# A nanobody against a clostridial C_GCAxxG_C_C family protein

The starting design is a nanobody modelled against helices and adjoining loops of a C_GCAxxG_C_C family protein from Clostridia.

Target: MEDYQLRILSLKNKGYCCSQIMVQLALDLLEKDNEELVNSMKGLCNGLQSGELCGCLSAGAVALTMLLPEDDVRATMELVDWFHNTYGTVNCSELLEGKVKAEVCPAILCRTYEKIREIYDELAD

Starting nanobody: QVQLQESGGGLVQAGGSLRLSCAASGSIFKMSRNGWYRQAPGKLRELVAAIKRFGSLEYADSVKGRFTISRDNAKNTVYLQMNSLKAEDTAVYYCNARRRGVDGKTEYWGQGTQVTVSS

Folding the sequences together gives this model.
Amino acid sequence: MEDYQLRILSLKNKGYCCSQIMVQLALDLLEKDNEELVNSMKGLCNGLQSGELCGCLSAGAVALTMLLPEDDVRATMELVDWFHNTYGTVNCSELLEGKVKAEVCPAILCRTYEKIREIYDELAD
Amino acid sequence: QVQLQESGGGLVQAGGSLRLSCAASGSIFKMSRNGWYRQAPGKLRELVAAIKRFGSLEYADSVKGRFTISRDNAKNTVYLQMNSLKAEDTAVYYCNARRRGVDGKTEYWGQGTQVTVSS
């Protein structure tokens, strides 16, 4: 199991949702603490608390802005485009249709974070 | 402040192998890029190999298939395995690291280690 997968599991066990986990992972990479920011990501949980825009994706865009502030527009566009091509939708309710959230959301979180790492290596240099 | 120290250079016969090491005084896994450059007398410094923060690799065409860059985060060390060495590989090899911070990019360089390939 990758180190970030262990970190994700630990954060989920503390009750964090996907959007909070995504931003906490970005803070870890920056070696910063910001509890207020992580708590603020609750608004993005469960698709804006309404089954709308996926919290992994929306918080992923936030994470890319934190990691790549000079390349934020391009990085965000690449993430959204990849997400659309991979899943066919960005909406939490459509991603979960007929499926178990406990199985789907962790997989999407891991894949989205892996893509963020790829985008970082592409653009940070 | 990160300090980089190269080791492992020396004299080697053509066709032989060397492994260069670059020990860092601070965490290297946080660098956006760790790399090896080389400079031969009368020539410009050129990229040899790089490993990015999340593992993406880059090699100069002249060394592809012969050189391998790797990183040991626990030891804060970057390696360059150089196989099938040629006279054209003779140069001073420099370790390099780049860190992307809030205010931009910071670059660190080692002092260099001589690699001499004899025919």
């Amino acid at each position: 199991m990758e180190d970030y997968q262990l970190r994700i599991l630990s954060l989920k066990n503390k009750g964090y949702c996907c959007s909070q986990i995504m931003v906490q992972l970005a803070l870890d990479l920056l070696e910063k603490d910001n509890e207020e920011l992580v708590n603020s990501m609750k608004g993005l949980c469960n698709g804006l608390q309404s089954g709308e825009l996926c919290g992994c994706l929306s918080a992923g865009a936030v994470a890319l802005t934190m990691l790549l502030p000079e390349d934020d527009v391009r990085a965000t566009m690449e993430l959204v485009d990849w997400f659309h091509n991979t899943y066919g939708t960005v909406n939490c309710s459509e991603l979960l249709e007929g499926k178990v959230k406990a199985e789907v959301c962790p997989a999407i979180l891991c894949r989205t974070y892996e893509k963020i790492r790829e985008i970082y290596d592409e653009l940070a240099d | 402040q990160v300090q980089l120290q190269e080791s492992g250079g020396g004299l080697v016969q053509a066709g032989g192998s060397l492994r260069l090491s670059c020990a860092a005084s601070g965490s290297i896994f946080k660098m956006s890029r760790n790399g090896w450059y080389r400079q031969a007398p009368g020539k410009l410094r050129e990229l040899v190999a790089a490993i990015k923060r999340f593992g993406s690799l880059e090699y100069a065409d002249s060394v592809k298939g012969r050189f391998t860059i790797s990183r040991d985060n626990a030891k804060n060390t970057v390696y360059l395995q150089m196989n099938s060495l040629k006279a054209e590989d003779t140069a001073v090899y420099y370790c390099n690291a780049r860190r992307r911070g809030v205010d931009g990019k910071t670059e660190y360089w080692g002092q260099g280690t001589q690699v001499t390939v004899s025919s």

All structures and binding effects here are computed, not measured. Numbering runs sequentially along each chain, without an antibody scheme.

Of the three binding loops, CDR2 sits on target L29, R117, Y120 and D121, with the backbone of binder residues 53 to 56 hydrogen-bonding to D121. In CDR1, K30 and R33 form salt bridges with target E31 and D125, respectively. CDR3 brings positive side chains to target E70, D71 and D125. Each new design mutates the reference, meaning the best binder so far.

## CDR2 and the flanking charges

Think of S to R at position 56, R to H at 98, R to D at 99 and E to D at 107, together, as a predicted upgrade to binding. R56 keeps the backbone bond and packing with target D121 but loses serine's side-chain hydrogen bond. H98 only grazes target D125, where arginine made a salt bridge, and positions 99 and 107 have no stable contact before or after. These contacts do not explain the gain, and no single mutation can be credited. All four carry forward.

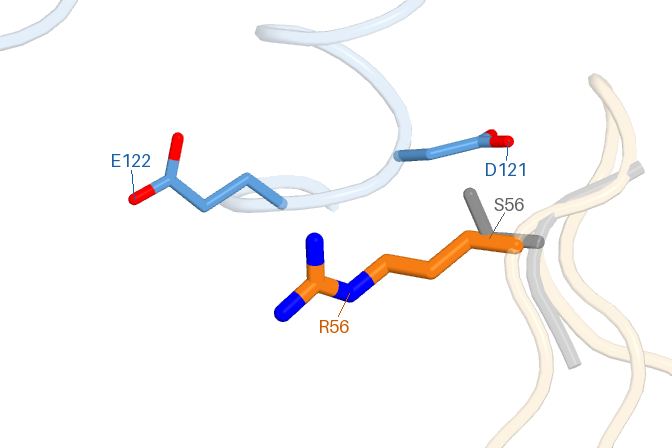
S to R at position 56 beside target D121 and E122, with the old side chain gray, the new one orange and target residues blue. Throughout, dashed lines are the polar contacts of just the one model drawn; the text follows the consensus of the predictions, so the two can differ.

Under F to W at position 54, predicted binding is worse. Tryptophan rests on the same target residues, L29, R117, Y120 and D121, but binder R53 loses its hold on L29. The larger ring may crowd its neighbour, and F54 stays.

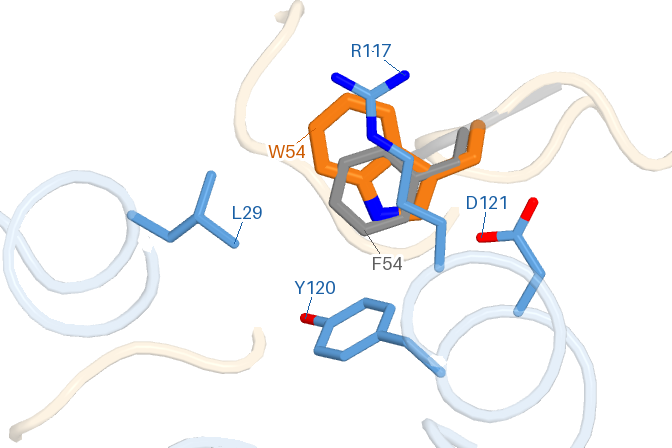
F to W at position 54 among target L29, R117, Y120 and D121.

Set against the reference, a design with R to N at position 53, G to H at 55, R to Y at 56 and H to K at 98 is predicted to bind far worse. It has no reliable placement, so its contacts are unknown. Three of the replaced residues gripped target D121 through their backbone, an arrangement that may be disturbed.

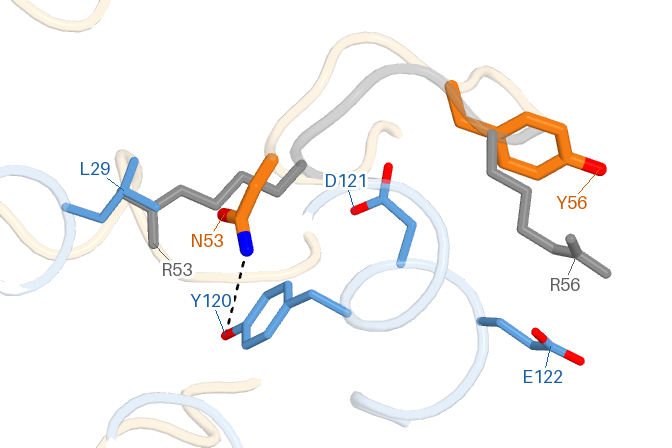
R to N at position 53 and R to Y at 56, near target L29, Y120, D121 and E122.

Think of K to E at position 30, R to Y at 33, V to T at 102 and K to R at 105 as a large predicted downgrade. No dependable pose emerges. Binder K30 and R33 paired with target E31 and D125, so reversing one charge and removing the other plausibly suits this acidic surface poorly.

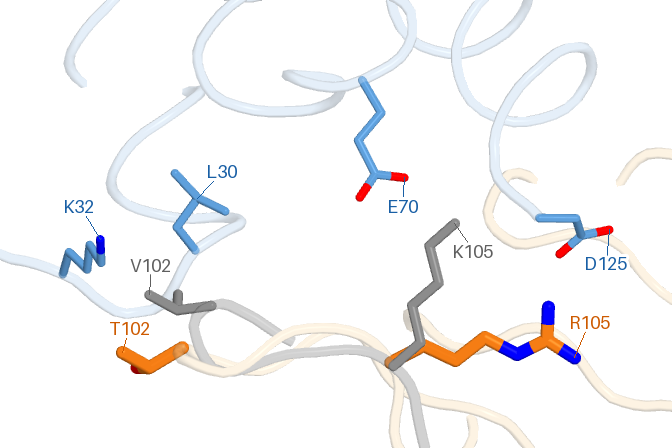
V to T at position 102 and K to R at 105, overlaid on the reference pose near target L30, K32, E70 and D125.

Under F to M at position 54, G to L at 55, R to D at 56 and V to W at 102, modelled binding is far worse, and the placement is uncertain. Losing the ring on target Y120 and putting an acid beside target D121 are both possible causes.

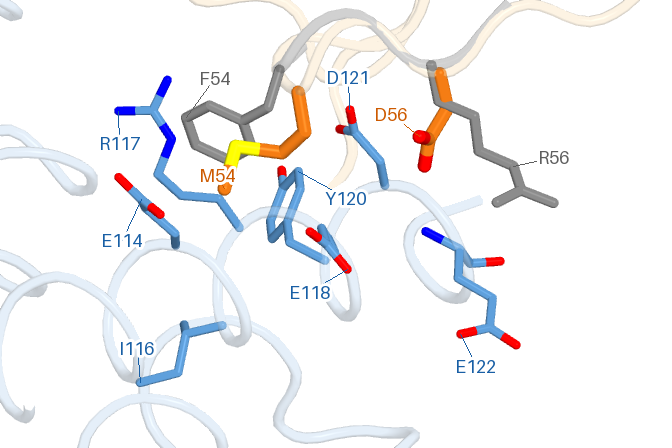
F to M at position 54 and R to D at 56, overlaid on the reference pose near target R117, Y120 and D121.

## Around target L29, L30 and E31

The design with G to T at position 101 is compared with the reference, and its predicted binding is about the same. Glycine had no lasting contact, and threonine merely brushes target L29. The reference is unchanged.

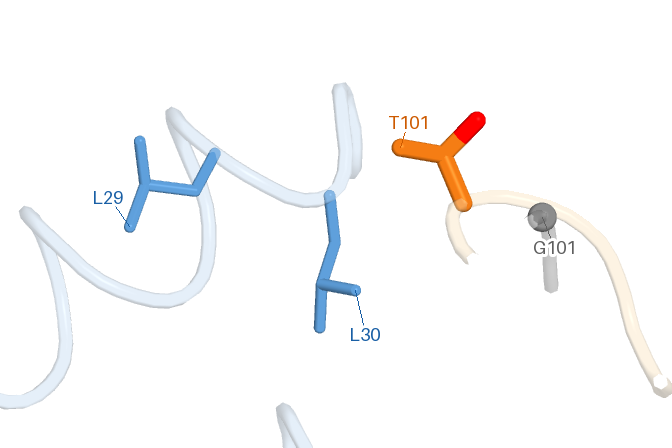
G to T at position 101 near target L29 and L30.

Think of R to T at position 53 as a large downgrade in expected binding. Arginine lay against target L29 and hydrogen-bonded to its backbone. Threonine keeps the contacts with target Y120 and D121 but seems too short to reach L29. The pose shifts, and CDR1 loses both salt bridges and its packing on Y120.

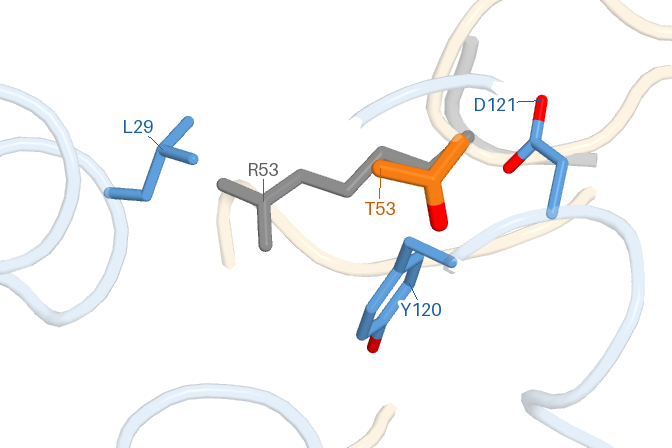
R to T at position 53 with target L29, Y120 and D121.

Under F to S at position 29, predicted binding is better. Neither residue touches the target steadily, and binder K30 loses its salt bridge to target E31, so the contacts offer no explanation. S29 joins the reference.

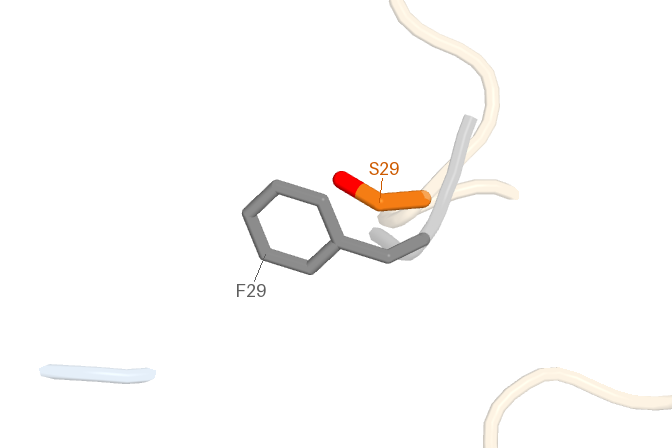
F to S at binder position 29, with no target residue close enough to draw.

Set against this new reference, G to T at position 101 gives superior predicted binding and is kept. Threonine only skims target L29, L30 and E31, but contacts change elsewhere. Binder K30 regains its bridge to E31, and binder S32 and H98 gain hydrogen bonds to target D125. Meanwhile, binder K52 loses its bridge to D125, and R100 leaves target L68 and D71. The benefit may be indirect, and it appears to depend on the surrounding sequence.

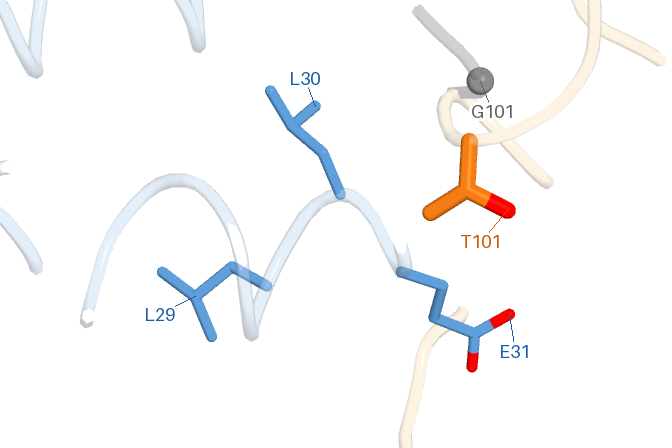
G to T at position 101 near target L29, L30 and E31, with the old binder overlaid on the new pose.

## Along target Y120 and D121

Think of R to Q at position 53, F to Y at 54, G to I at 55 and R to T at 100 as a severe predicted downgrade. No trustworthy pose remains. The design removes the arginines that held target L29, E70 and D125, although the blame cannot be apportioned.

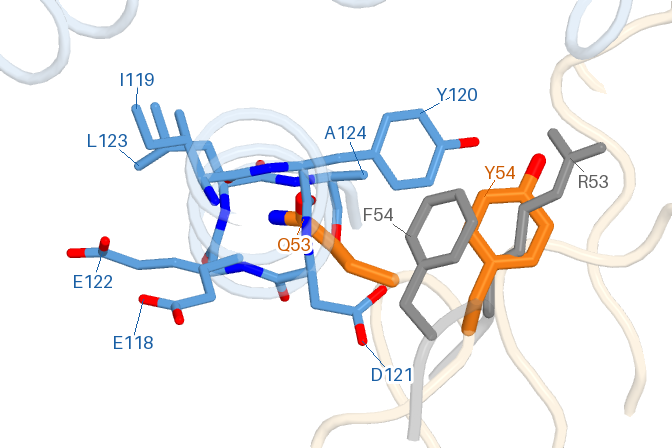
F to Y at position 54 and R to Q at 53, overlaid on the reference pose along target E118 to A124.

Under S to G at position 32, F to Y at 54, G to Y at 55 and K to T at 105, computed binding is far worse, again without a settled pose. Binder S32 touched target Y120 and D125, and K105 paired with target E70. Losing those side chains may matter, as may forcing bulk into the CDR2 turn.

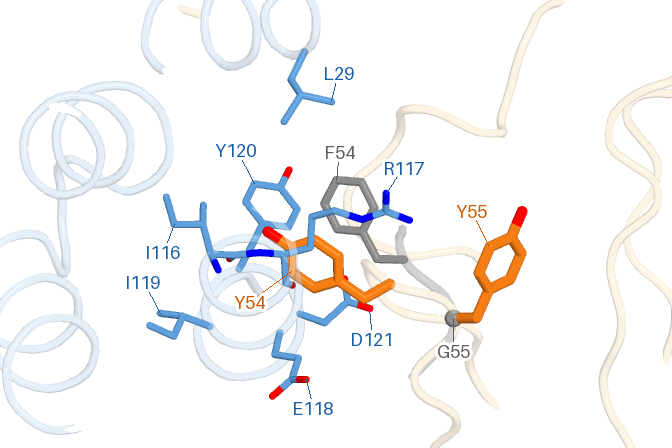
F to Y at position 54 and G to Y at 55, overlaid on the reference pose near target L29, R117, Y120 and D121.

Beside the reference, the design with R to I at position 53 shows inferior predicted binding. Like threonine, isoleucine keeps target Y120 and D121 but loses L29. A hydrophobic side chain apparently cannot replace arginine's reach and hydrogen-bonding tip, even with new CDR3 contacts to target Y120 and E31.

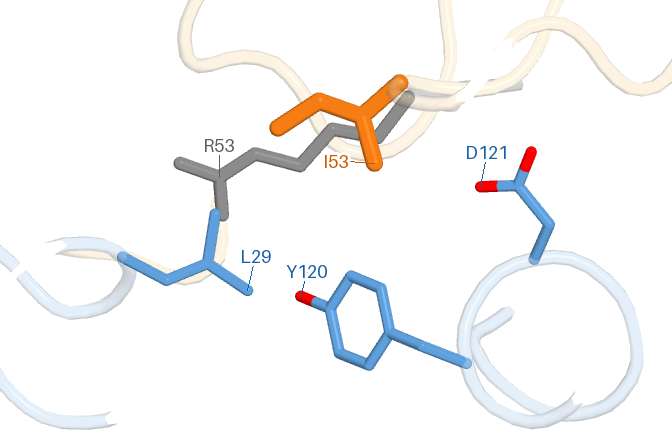
R to I at position 53 with target L29, Y120 and D121.

## CDR3 at the target's C-terminus

Think of R to N at position 100 as a predicted downgrade. Arginine formed salt bridges with target E70 and D125 and hydrogen-bonded to the backbone of L67. Short, neutral asparagine retains only the packing on target A124, and binder H98 loses its hydrogen bond to D125. Both length and charge probably count here.

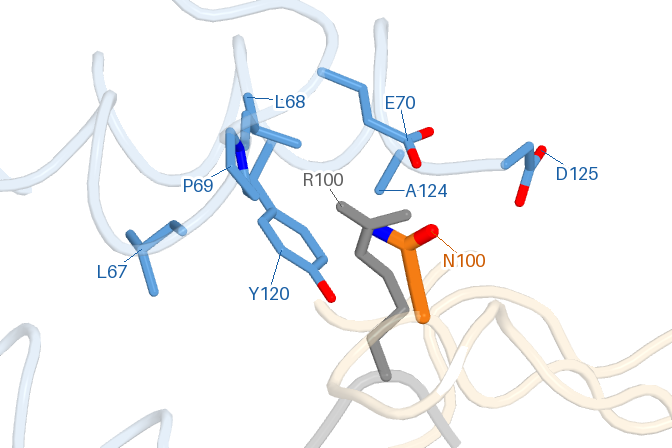
R to N at position 100 near target L67, E70, A124 and D125.

Under H to R at position 98, which restores the starting residue, expected binding is worse. Histidine packed against target D125 and hydrogen-bonded to it, whereas arginine hardly touches it, and binder R100 loses its bridge to D125. Fit seems to matter more here than added charge, and H98 stays.

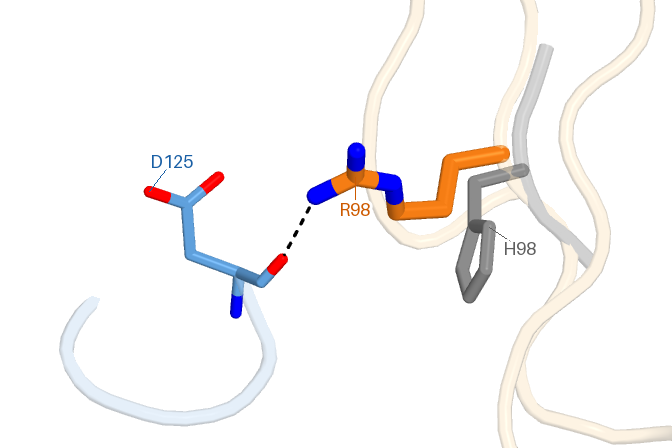
H to R at position 98 beside target D125.

## The CDR2 tip

The design with F to R at position 54 is weighed against the reference, and its predicted binding is far inferior, with no credible pose. Phenylalanine lay against target L29, R117, Y120 and D121. Arginine probably packs less well there and may be repelled by R117.

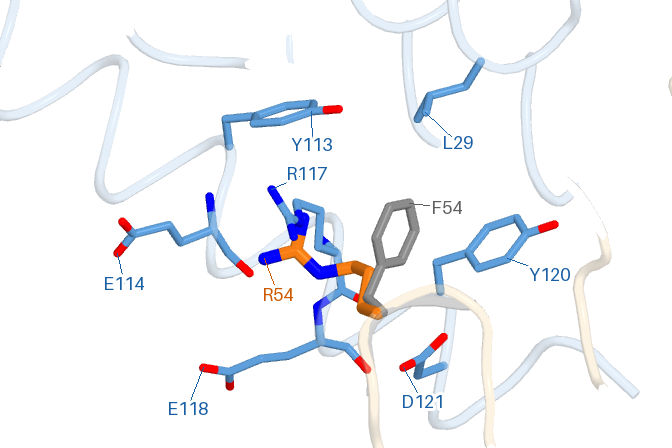
F to R at position 54, overlaid on the reference pose near target L29, R117, Y120 and D121.

Think of K to L at position 30, R to K at 53, F to H at 54 and R to Y at 56 as a large predicted downgrade. The binder cannot be placed reliably. Leucine cannot form the salt bridge to target E31, and lysine and histidine may be poor substitutes against target L29 and Y120, but these effects are not separable.

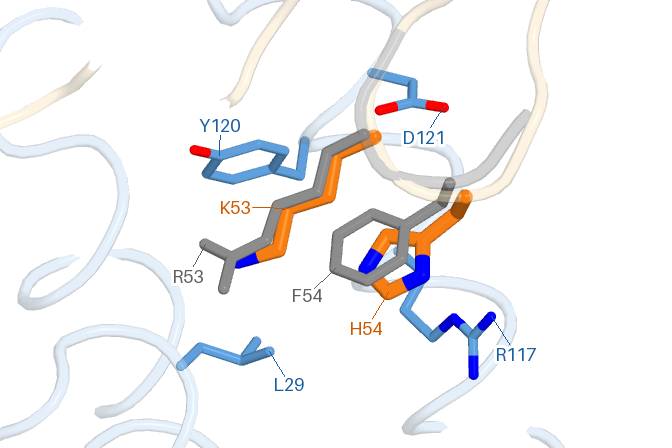
F to H at position 54 and R to K at 53, overlaid on the reference pose near target L29, R117, Y120 and D121.

## The whole interface

The best design carries S29, R56, H98, D99, T101 and D107. It is predicted to bind far better than the start, with a confidently modelled interface.

Final nanobody: QVQLQESGGGLVQAGGSLRLSCAASGSISKMSRNGWYRQAPGKLRELVAAIKRFGRLEYADSVKGRFTISRDNAKNTVYLQMNSLKAEDTAVYYCNAHDRTVDGKTDYWGQGTQVTVSS

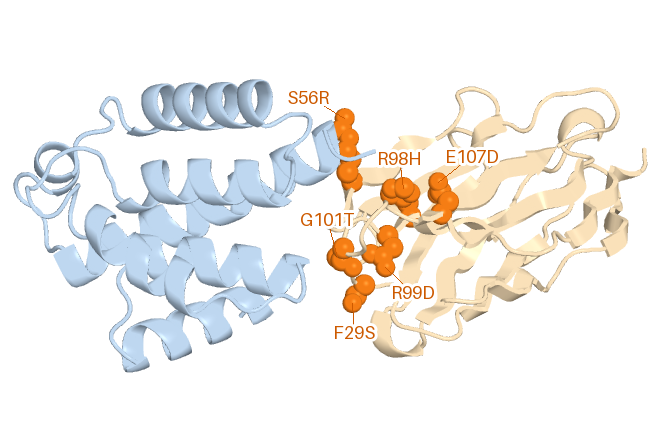
The final complex, with the target pale blue, the binder pale orange and side chains that differ from the start as orange spheres.

The predictions favor a CDR2 whose backbone grips target D121, with arginine at 53 reaching target L29 and phenylalanine at 54 lying against L29, R117 and Y120. Shorter branched residues at 53, and tryptophan or arginine at 54, fare worse. Keeping G55 is prudent, although it is only ever changed alongside other residues.

Around this core, they favor positive side chains facing the target's acids: binder K30 at E31, R100 at E70 and D125, and K105 at E70. Binder S32 and H98 supply hydrogen bonds to D125. Serine at 29, followed by threonine at 101, also helps despite little direct contact. Avoid a short, neutral residue at 100, arginine at 98, and changing several CDR2 residues at once.